# Covering a helix-and-loop face on an Hpt domain, edit by edit

The surface covered here is a stretch of N-terminal loop running into a helix, with a second helix alongside. It mixes greasy patches with a good deal of charge. The target is an Hpt domain-containing protein from Bdellovibrio, and the sequence may be just one domain of it. Proteins of this family typically pass phosphoryl groups along bacterial signalling relays.

The binder is an antibody Fv, heavy plus light chain. Every structure and every verdict below is a model's computed opinion of the interface, not a bench measurement.

Target: MSEKIDIPLDARLKYVERRKQDLADCRTAISKLDFKCLERVGHQIKGNATTFGFDELSTIAIEMENQALKKDVEKLKTTLKKFETYLARLK

Starting binder: VH: EVQLVESGGGLVQPGGSLRLSCAASGFTISNYFIHWVRQAPGKGLEWVAVIFASLGFTAYADSVKGRFTISADTSKNTAYLQMNSLRAEDTAVYYCARDPLGRYDKTSYWGQGTLVTVSS VL: DIQMTQSPSSLSASVGDRVTITCRASQDIYSALAWYQQKPGKAPKLLIYSADSLGSGVPSRFSGSGSGTDFTLTISSLQPEDFATYYCQQKYRTPYTFGQGTKVEIK

The predicted pose of the binder on its target:
Amino acid sequence: MSEKIDIPLDARLKYVERRKQDLADCRTAISKLDFKCLERVGHQIKGNATTFGFDELSTIAIEMENQALKKDVEKLKTTLKKFETYLARLK
Amino acid sequence: EVQLVESGGGLVQPGGSLRLSCAASGFTISNYFIHWVRQAPGKGLEWVAVIFASLGFTAYADSVKGRFTISADTSKNTAYLQMNSLRAEDTAVYYCARDPLGRYDKTSYWGQGTLVTVSS
Amino acid sequence: DIQMTQSPSSLSASVGDRVTITCRASQDIYSALAWYQQKPGKAPKLLIYSADSLGSGVPSRFSGSGSGTDFTLTISSLQPEDFATYYCQQKYRTPYTFGQGTKVEIK
Repeated sequence: MSEKIDIPLDARLKYVERRKQDLADCRTAISKLDFKCLERVGHQIKGNATTFGFDELSTIAIEMENQALKKDVEKLKTTLKKFETYLARLK
Repeated sequence: EVQLVESGGGLVQPGGSLRLSCAASGFTISNYFIHWVRQAPGKGLEWVAVIFASLGFTAYADSVKGRFTISADTSKNTAYLQMNSLRAEDTAVYYCARDPLGRYDKTSYWGQGTLVTVSS
Repeated sequence: DIQMTQSPSSLSASVGDRVTITCRASQDIYSALAWYQQKPGKAPKLLIYSADSLGSGVPSRFSGSGSGTDFTLTISSLQPEDFATYYCQQKYRTPYTFGQGTKVEIK
């Protein structure tokens, strides 16, 4: 059974482009210890990533949101690396 | 209940401008694909433009690029189609529509349309 | 741009007939195809999305099939209320072009 594409290709590509900007914003936020920004970005991506077909990204976002709530800088650094690595795999 | 209501249609001379509105209720307009689709009298459907505002995604049909601009105002939960440099061939009923989105949304919602007549 | 060609442009059929309408894309759109029904003076209504998925509240006599470039809408037993014009639309990439339409007339 083939997977159905419910989201247009060009919209999915735009989604990924926006998430790369989110990654850059999160890197700035962690350097400033702006945990509210990390929490908000994580919450937003958690809410929409599976809709656009990015289930692993939703998992990463859940981790980031939780770690931001706990102000866990070292885990946040690891999770941002997962975020970067995941985005680099997408075409 | 989900509703879309178009407004702003009317009679305009060639070269003129109109702004169409698509007022949404029952959902947050910026989180869905919102399209403008037009239909000239006695003709088929023609896709005009799309916005997904929270994604920053817009696109246009070639026939309207440079003349039409789609936008959304989240505070008013309304999408707009600004139509400039209007031509006779832009005469149509203009619909706004919301696509299904995600695994639980199996419905396309359409307004009842607003008539734009461009007459010299 | 992706061109969508419907066949036939019109047809006449009797209540109870099986009706088949085809839509061909000028390039691969995978399964990103929707079918709409439109009655005179009304907005279009979604019948099928993603090539073969039935829209909410749509009678089961409607079905869609196909992938790639060739797609079919089938009405298994035509009813009087199915008198309408039918459109396909590709949703793969912008511009999201429609087919030219197929008018179904009931004898």

Numbering simply counts along each chain, so it won't match the usual antibody schemes.

In the starting pose, the heavy chain covers the greasy part. Phe33 (CDR-H1) sits against target Ile7, Pro8 and Ala11. Phe52, Leu55 and Phe57 (CDR-H2) spread over Ala11, Lys14, Tyr15 and Phe52 of the target, with Phe57 also touching Asp10. Leu101 (CDR-H3) meets Thr51.

The light chain handles the loop. Ser50 and Asp52 (CDR-L2) engage Lys4 and Asp6, while Tyr92, Thr94 and Tyr96 (CDR-L3) line up along Pro8, Leu9 and Asp10.

Each mutant below is built on the best design so far, which I'll call the template.

## Heavy Phe33Gln + light Ser50Asn + light Tyr92Leu

Applied to the template, heavy Phe33Gln + light Ser50Asn + light Tyr92Leu is predicted to disfavor binding strongly. In the template, Phe33 covers Ile7, Pro8 and Ala11, Ser50 contacts Lys4 and hydrogen-bonds to Asp6, and Tyr92 rests on Leu9. The mutant's interface isn't predicted reliably enough to read new contacts. Polar Gln is probably a poor stand-in for Phe on that greasy patch, but the three edits can't be separated. The template stays.

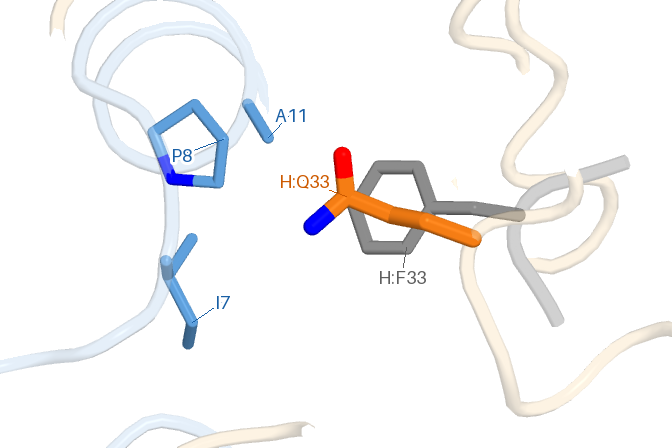
Close-up of heavy Phe33Gln near target Ile7, Pro8 and Ala11, with the old side chain gray, the new one orange and the target's residues blue. Here and below, any dashes link polar atoms that lie close in one sampled model; the text counts only contacts that most of the models share.

## Heavy Phe57Leu + light Tyr49Phe + light Thr94Ser

What heavy Phe57Leu + light Tyr49Phe + light Thr94Ser produces, where the target is concerned, is weaker predicted binding. Leu57 still reaches Ala11 and Lys14 but loses Asp10, perhaps because it is smaller than Phe. Ser94 keeps both of Thr94's hydrogen bonds to Asp10, and residue 49 only grazes Asp6 either way. Elsewhere, light Ser50 lets go of Lys4 and Asp6, and heavy Leu55 loses Lys14. Which edit is to blame stays open, and the template is unchanged.

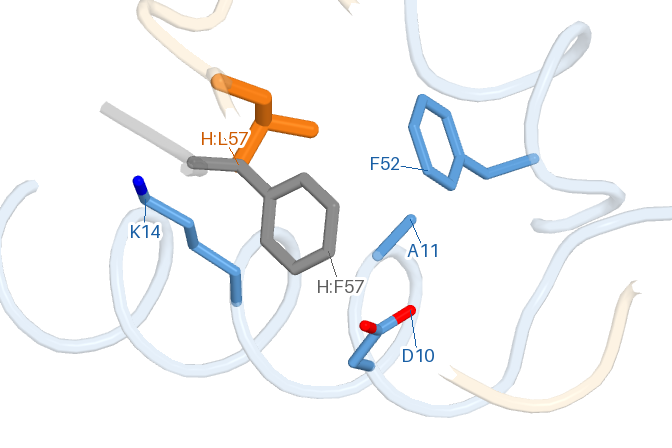
Close-up of heavy Phe57Leu with target Asp10, Ala11, Lys14 and Phe52.

## Heavy Ser54Ile + heavy Phe57Asp + light Arg93His

For binding to the target, heavy Ser54Ile + heavy Phe57Asp + light Arg93His is predicted to be very harmful. Ser54 and Arg93 make only glancing contact in the template, with Arg18 and Asp10 respectively. Phe57 does more, lying across Asp10, Ala11 and Lys14. No trustworthy interface comes back for the mutant. A plausible factor is that Asp57 swaps an aromatic ring for a negative charge beside Asp10, though the other edits may contribute. The template carries on.

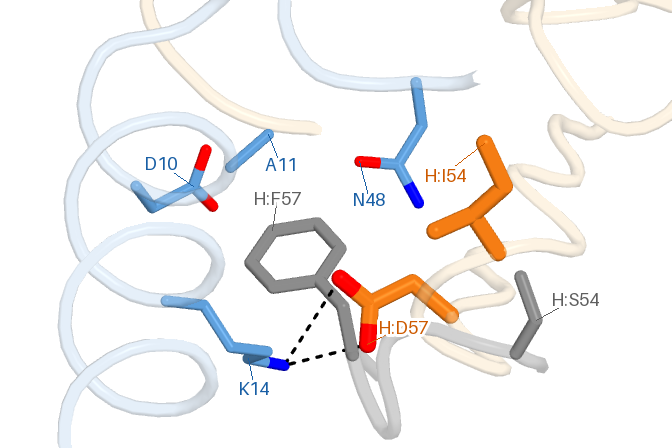
Close-up of heavy Phe57Asp and heavy Ser54Ile with target Asp10, Ala11, Lys14 and Asn48.

## Heavy Gly56Ile + light Ser53Asn + light Tyr92Glu

Against the template, heavy Gly56Ile + light Ser53Asn + light Tyr92Glu is predicted to leave a much poorer binder. Gly56 skims Lys14 and Arg18, and Ser53 skims Lys4. Tyr92 is the substantial one: it rests on Leu9 and pairs with it backbone to backbone. The mutant's pose is too uncertain to compare. Glu's charge probably suits greasy Leu9 badly, but nothing here isolates it. The template is kept.

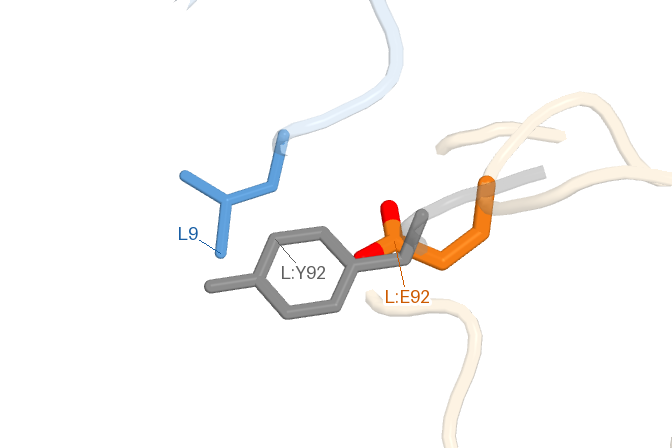
Close-up of light Tyr92Glu beside target Leu9.

## Light Tyr96His

Applied to the template, light Tyr96His is predicted to favor binding. Tyr96 touches Pro8 and hydrogen-bonds to Asp10; His96 keeps Pro8 but drops the hydrogen bond. So the mutant improves while losing a listed contact, and the contacts don't explain why. With only one edit, the gain does belong to this change. His96 goes into the template.

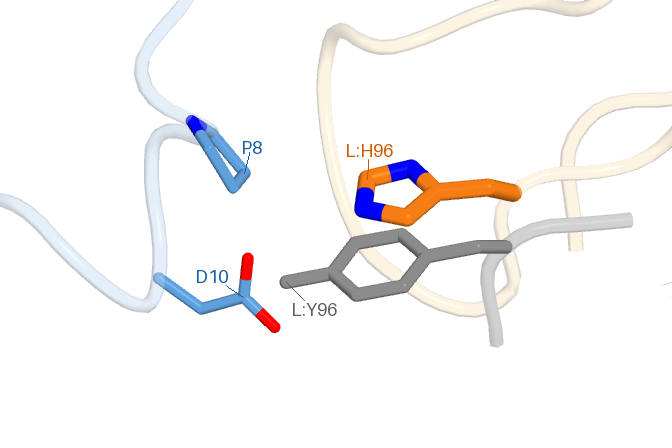
Close-up of light Tyr96His with target Pro8 and Asp10.

## Heavy Ile29Leu + heavy Leu55Phe + heavy Thr107Ser

What heavy Ile29Leu + heavy Leu55Phe + heavy Thr107Ser produces, where the target is concerned, is essentially unaltered predicted binding. Residues 29 and 107 don't touch the target before or after. Phe55 covers the same residues as Leu55 (Ala11, Lys14, Tyr15 and Phe52), but its backbone hydrogen bond to Arg18 goes. Heavy Asn31 gains hydrogen bonds to Gly47 and Thr51, while Phe33 trades Ile7 for the target's Phe52. These shifts may roughly cancel. The template stays as it was.

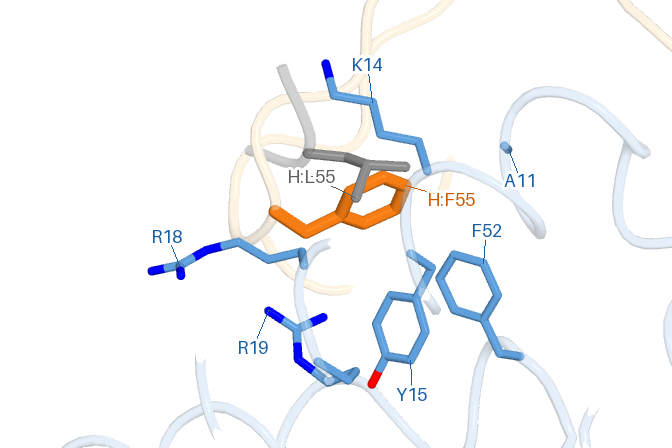
Close-up of heavy Leu55Phe with target Ala11, Lys14, Tyr15, Arg18, Arg19 and Phe52.

## Light Gly55Ala

For binding to the target, light Gly55Ala is predicted to be inconsequential. Position 55 of the light chain, in CDR-L2, has no steady contact with the target as Gly or as Ala. One extra methyl group away from the contact surface would be expected to matter little. The edit isn't carried forward from this mutant.

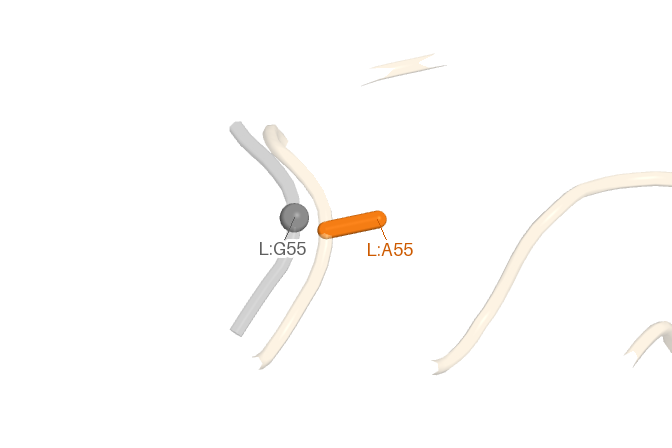
Close-up of light Gly55Ala, with no target residue near enough to be drawn.

## Heavy Asp105Glu + light Gly55Ala + light His96Ser

Against the template, heavy Asp105Glu + light Gly55Ala + light His96Ser is predicted to leave a better binder. Neither residue 105 nor residue 55 touches the target, and Ser96 gives up His96's contact with Pro8. The gain shows up across the interface, where heavy Asn31 now contacts Gly47 and Asn48 and its side chain hydrogen-bonds to Gly47's backbone. Heavy Leu55 loses Ala11.

Light Gly55Ala was neutral alone on this same template, so it probably isn't the whole story, but Glu105 and Ser96 can't be told apart. All three edits join the template.

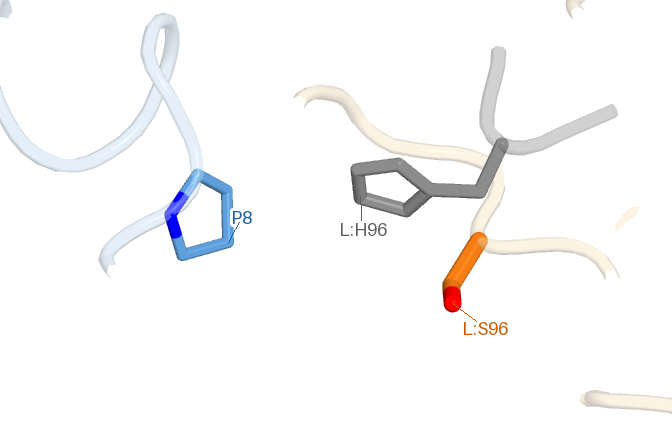
Close-up of light His96Ser beside target Pro8.

## Heavy Ser54Asn + heavy Pro100Lys + heavy Lys106Arg

Applied to the template, heavy Ser54Asn + heavy Pro100Lys + heavy Lys106Arg is predicted to disfavor binding strongly. Ser54 now hydrogen-bonds to Asn48 in the template; Asn54 loses that and merely brushes Arg18. Lys100 gains a salt bridge with Asp6, while residue 106 stays out of contact. Heavy Tyr104 also loses its hydrogen bond to Asp55, and light Ala32 loses Asp6. The new charge pair evidently doesn't make up for the rest in the prediction. The template holds.

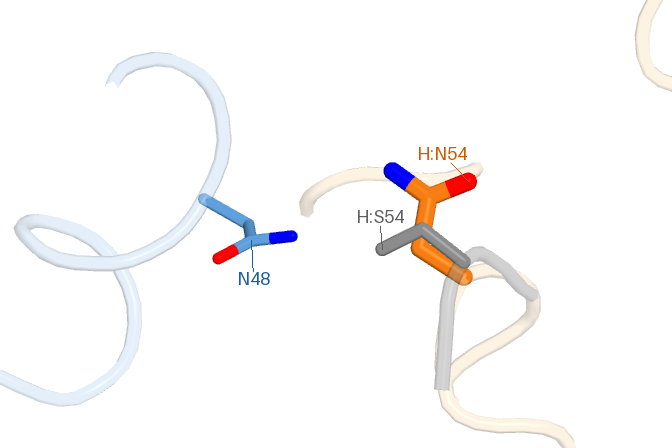
Close-up of heavy Ser54Asn near target Asn48.

## Heavy Asn31Met

What heavy Asn31Met produces, where the target is concerned, is weaker predicted binding. Asn31 hydrogen-bonds to Gly47's backbone through its side chain and to Thr51 through its own backbone, and touches Gly47 and Asn48. Met31 keeps only Asn48. Its nonpolar side chain can't replace the amide's hydrogen bond, which likely contributes. Heavy Phe52 and Tyr104 lose contacts too, including Tyr104's hydrogen bond to Asp55. This is a single edit, so the loss is its own. The template stays.

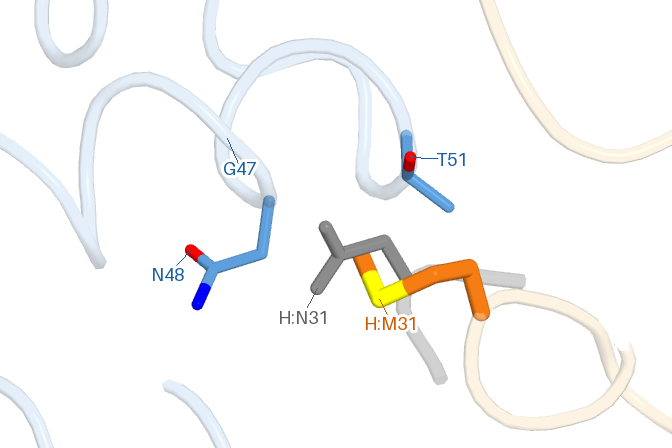
Close-up of heavy Asn31Met with target Gly47, Asn48 and Thr51.

## Heavy Arg103Lys + heavy Tyr104Glu + light Ser31Ile

For binding to the target, heavy Arg103Lys + heavy Tyr104Glu + light Ser31Ile is predicted to be very harmful. Lys103 keeps Arg103's contact with Glu3 and its salt bridge with Asp55. Light Ile31 gains Lys4. Glu104, however, loses everything Tyr104 had: Thr50, Asp55 and the hydrogen bond to Asp55. Like charges near Asp55 are a reasonable suspect, though the edits came together. Light Ala32 and Tyr92 also lose contacts. The template is unchanged.

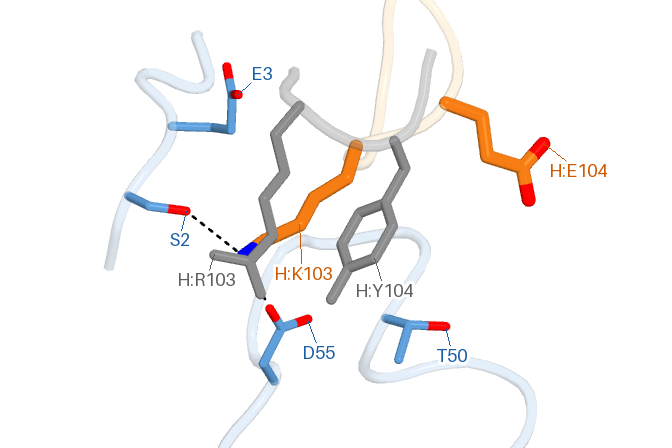
Close-up of heavy Arg103Lys and heavy Tyr104Glu with target Ser2, Glu3, Thr50 and Asp55.

## Heavy Gly102Ala + light Tyr49Trp + light Tyr92Arg

Against the template, heavy Gly102Ala + light Tyr49Trp + light Tyr92Arg is predicted to leave a poorer binder. At the edited sites little seems wrong: Ala102 now rests on Ile5, Trp49 grazes Lys4 and Asp6 just as Tyr49 did, and Arg92 keeps both the contact and the backbone pairing with Leu9. The losses are next door, where light Arg93 leaves Leu9 and Thr94 drops its backbone hydrogen bond to Asp10. The contacts don't say which edit causes that. The template remains.

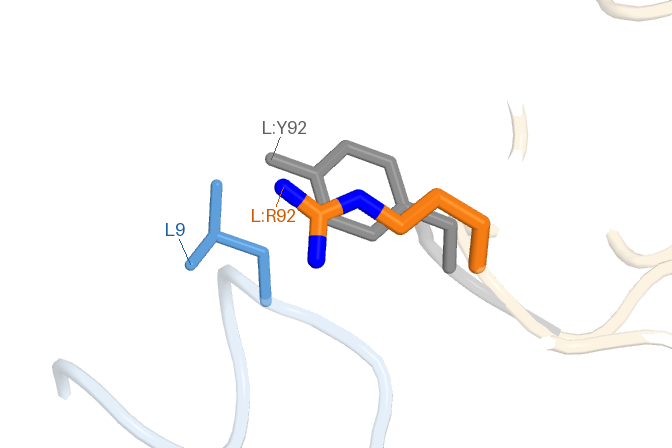
Close-up of light Tyr92Arg beside target Leu9.

## Heavy Ser54Gln + heavy Arg103Lys + light Leu33Met

Applied to the template, heavy Ser54Gln + heavy Arg103Lys + light Leu33Met is predicted to disfavor binding. Gln54 keeps the hydrogen bond to Asn48, Lys103 keeps Glu3 and the Asp55 salt bridge, and residue 33 of the light chain only skirts Asp6 either way. Heavy Leu55 even gains a backbone hydrogen bond to Lys14. Against that, heavy Phe52, heavy Tyr104 and light Arg93 each lose a contact. The edited positions themselves don't explain the drop. The template stays.

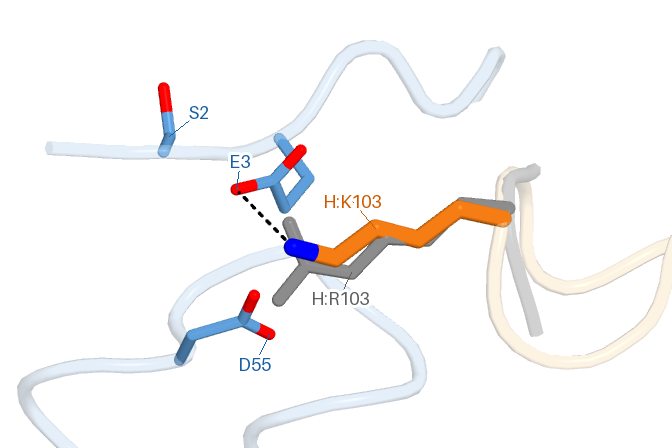
Close-up of heavy Arg103Lys with target Ser2, Glu3 and Asp55.

## Heavy Phe57Tyr + light Tyr92Phe + light Thr94His

What heavy Phe57Tyr + light Tyr92Phe + light Thr94His produces, where the target is concerned, is much weaker predicted binding. Tyr57 holds on to Ala11 but not Asp10 or Lys14. Phe92 loses Leu9 entirely, and His94 loses Pro8 and both hydrogen bonds to Asp10. Heavy Phe33 slips off Ile7 and Pro8 as well. His is bulkier than Thr, which may not fit beside Asp10, but all three edits coincide with losses. The template is retained.

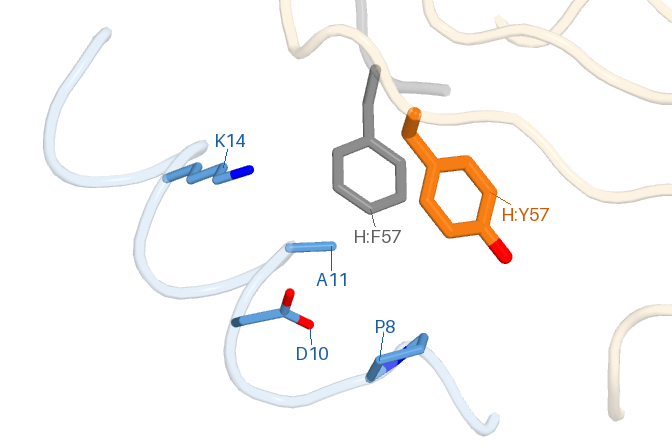
Close-up of heavy Phe57Tyr with target Pro8, Asp10, Ala11 and Lys14.

## Heavy Phe33Val + light Tyr92Phe + light Thr94Lys

For binding to the target, heavy Phe33Val + light Tyr92Phe + light Thr94Lys is predicted to be very harmful. In the current template, Phe33 covers Ile7, Pro8, Ala11, Thr51 and Phe52. Val is greasy too, but much smaller, so it probably can't span that patch. The mutant's interface is too uncertain to show what replaces the old contacts, and the light-chain edits may share the blame. The template continues.

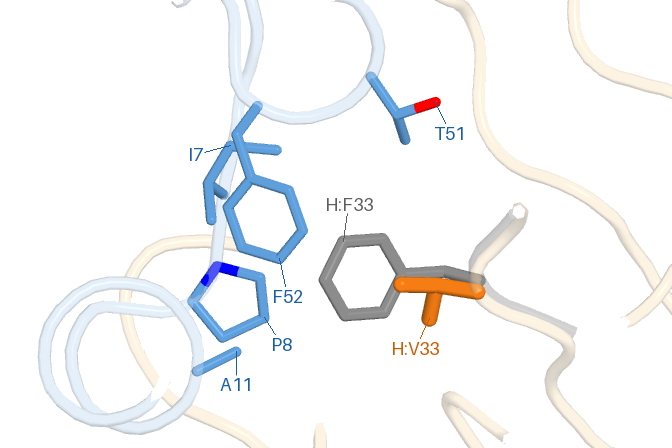
Close-up of heavy Phe33Val, laid onto the earlier design's pose, with target Ile7, Pro8, Ala11, Thr51 and Phe52.

## Heavy Ser54Trp

Against the template, heavy Ser54Trp is predicted to leave a poorer binder. Trp54 gains Tyr15 and stays against Asn48, but without Ser54's hydrogen bond. Heavy Leu55 and Leu101 pick up contacts with Ala11 and Ile7. Heavy Asn31, though, loses Gly47 and Asn48, including its side-chain hydrogen bond. The larger side chain may well disturb its neighbors. As a lone edit, it owns the result. The template stands.

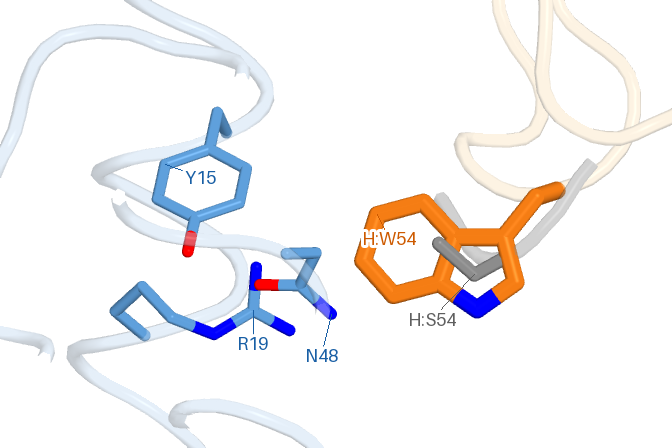
Close-up of heavy Ser54Trp with target Tyr15, Arg19 and Asn48.

## Heavy Phe57Trp + light Ala32Leu + light Lys91Arg

Applied to the template, heavy Phe57Trp + light Ala32Leu + light Lys91Arg is predicted to disfavor binding. Locally it looks fine: Trp57 keeps Asp10, Ala11 and Lys14 and adds Pro8, Leu32 keeps Asp6, and Arg91 adds a salt bridge with Asp6. Yet heavy Tyr104 loses Thr50, light Arg93 loses Leu9 and light Thr94 loses Pro8. Added bulk may shift the neighbors, but the contacts don't single out an edit. The template is kept.

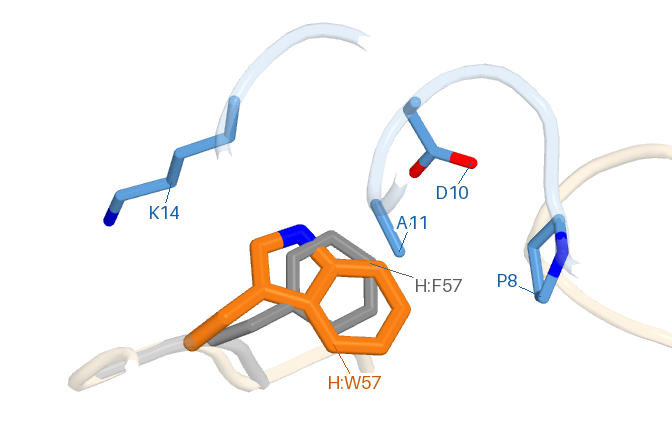
Close-up of heavy Phe57Trp with target Pro8, Asp10, Ala11 and Lys14.

## Heavy Phe33Ile + heavy Arg103Gly + light Asp52Asn

What heavy Phe33Ile + heavy Arg103Gly + light Asp52Asn produces, where the target is concerned, is much weaker predicted binding. Ile33 retains only Ile7 from Phe33's wide patch. Gly103 has no side chain to reach Glu3 or pair with Asp55. Asn52 swaps the salt bridge with Lys4 for a hydrogen bond. Losing charge at two sites and an aromatic at a third plausibly adds up, in unknown shares. The template is unchanged.

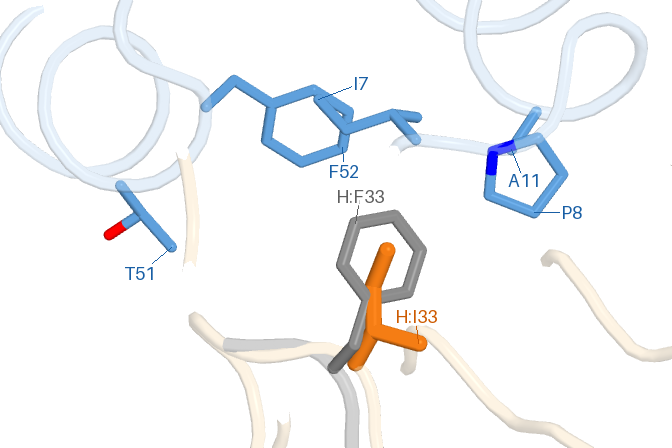
Close-up of heavy Phe33Ile with target Ile7, Pro8, Ala11, Thr51 and Phe52.

## The best design

The best design is the template as it now stands: the starting binder with heavy Asp105Glu, light Gly55Ala and light Tyr96Ser. It is predicted to bind far better than the start.

Final binder: VH: EVQLVESGGGLVQPGGSLRLSCAASGFTISNYFIHWVRQAPGKGLEWVAVIFASLGFTAYADSVKGRFTISADTSKNTAYLQMNSLRAEDTAVYYCARDPLGRYEKTSYWGQGTLVTVSS VL: DIQMTQSPSSLSASVGDRVTITCRASQDIYSALAWYQQKPGKAPKLLIYSADSLASGVPSRFSGSGSGTDFTLTISSLQPEDFATYYCQQKYRTPSTFGQGTKVEIK

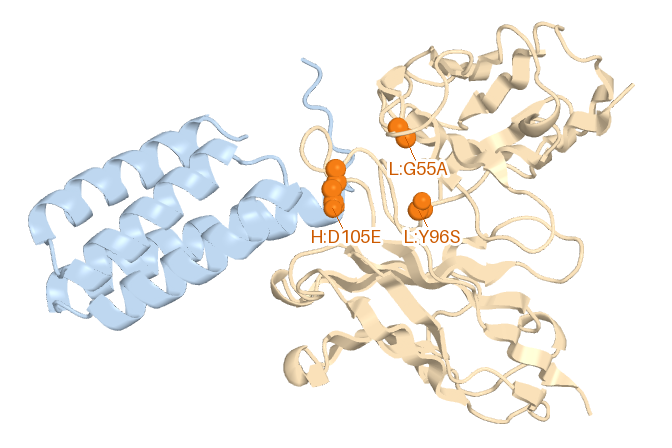
The whole final complex, target pale blue and binder pale orange, with the side chains that differ from the start as orange spheres.

## What this target wants from a binder

The predictions favor a broad aromatic patch on the heavy chain. Keep Phe at 33, over Ile7, Pro8, Ala11, Thr51 and Phe52; Gln, Val and Ile all appear in strongly losing mutants. Keep Phe at 57, over Asp10, Ala11 and Lys14; Leu, Asp, Tyr and Trp all appear in losing ones. Every one of those edits had company, so the case is consistent rather than proven. Heavy 55 looks more forgiving, since Phe there came out about even with Leu, alongside two other edits.

Around that patch, polar groups do precise work. Asn at heavy 31 has the clearest support, because Met alone is predicted to weaken binding. Small Ser at heavy 54 is also favored: Trp alone does worse, and Ile, Asn and Gln lose in combinations. Near Asp55, a positive charge at heavy 103 and Tyr at 104 look sensible. Lys keeps the salt bridge, but both mutants carrying it lose, so Arg is the safer choice. Avoid Glu at 104.

On the light chain, Asp52 suits Lys4, and Ser50 serves Lys4 and Asp6. Tyr92 beside Leu9 and Thr94 beside Asp10 are best left alone, though their replacements were never tested singly. Light 96 is the place to experiment: His alone improves the prediction, and Ser does so with two other edits, despite lost contacts.

That last point is worth remembering. Adding a contact, even a salt bridge, doesn't reliably improve the prediction here, and edits that look harmless locally can coincide with losses next door.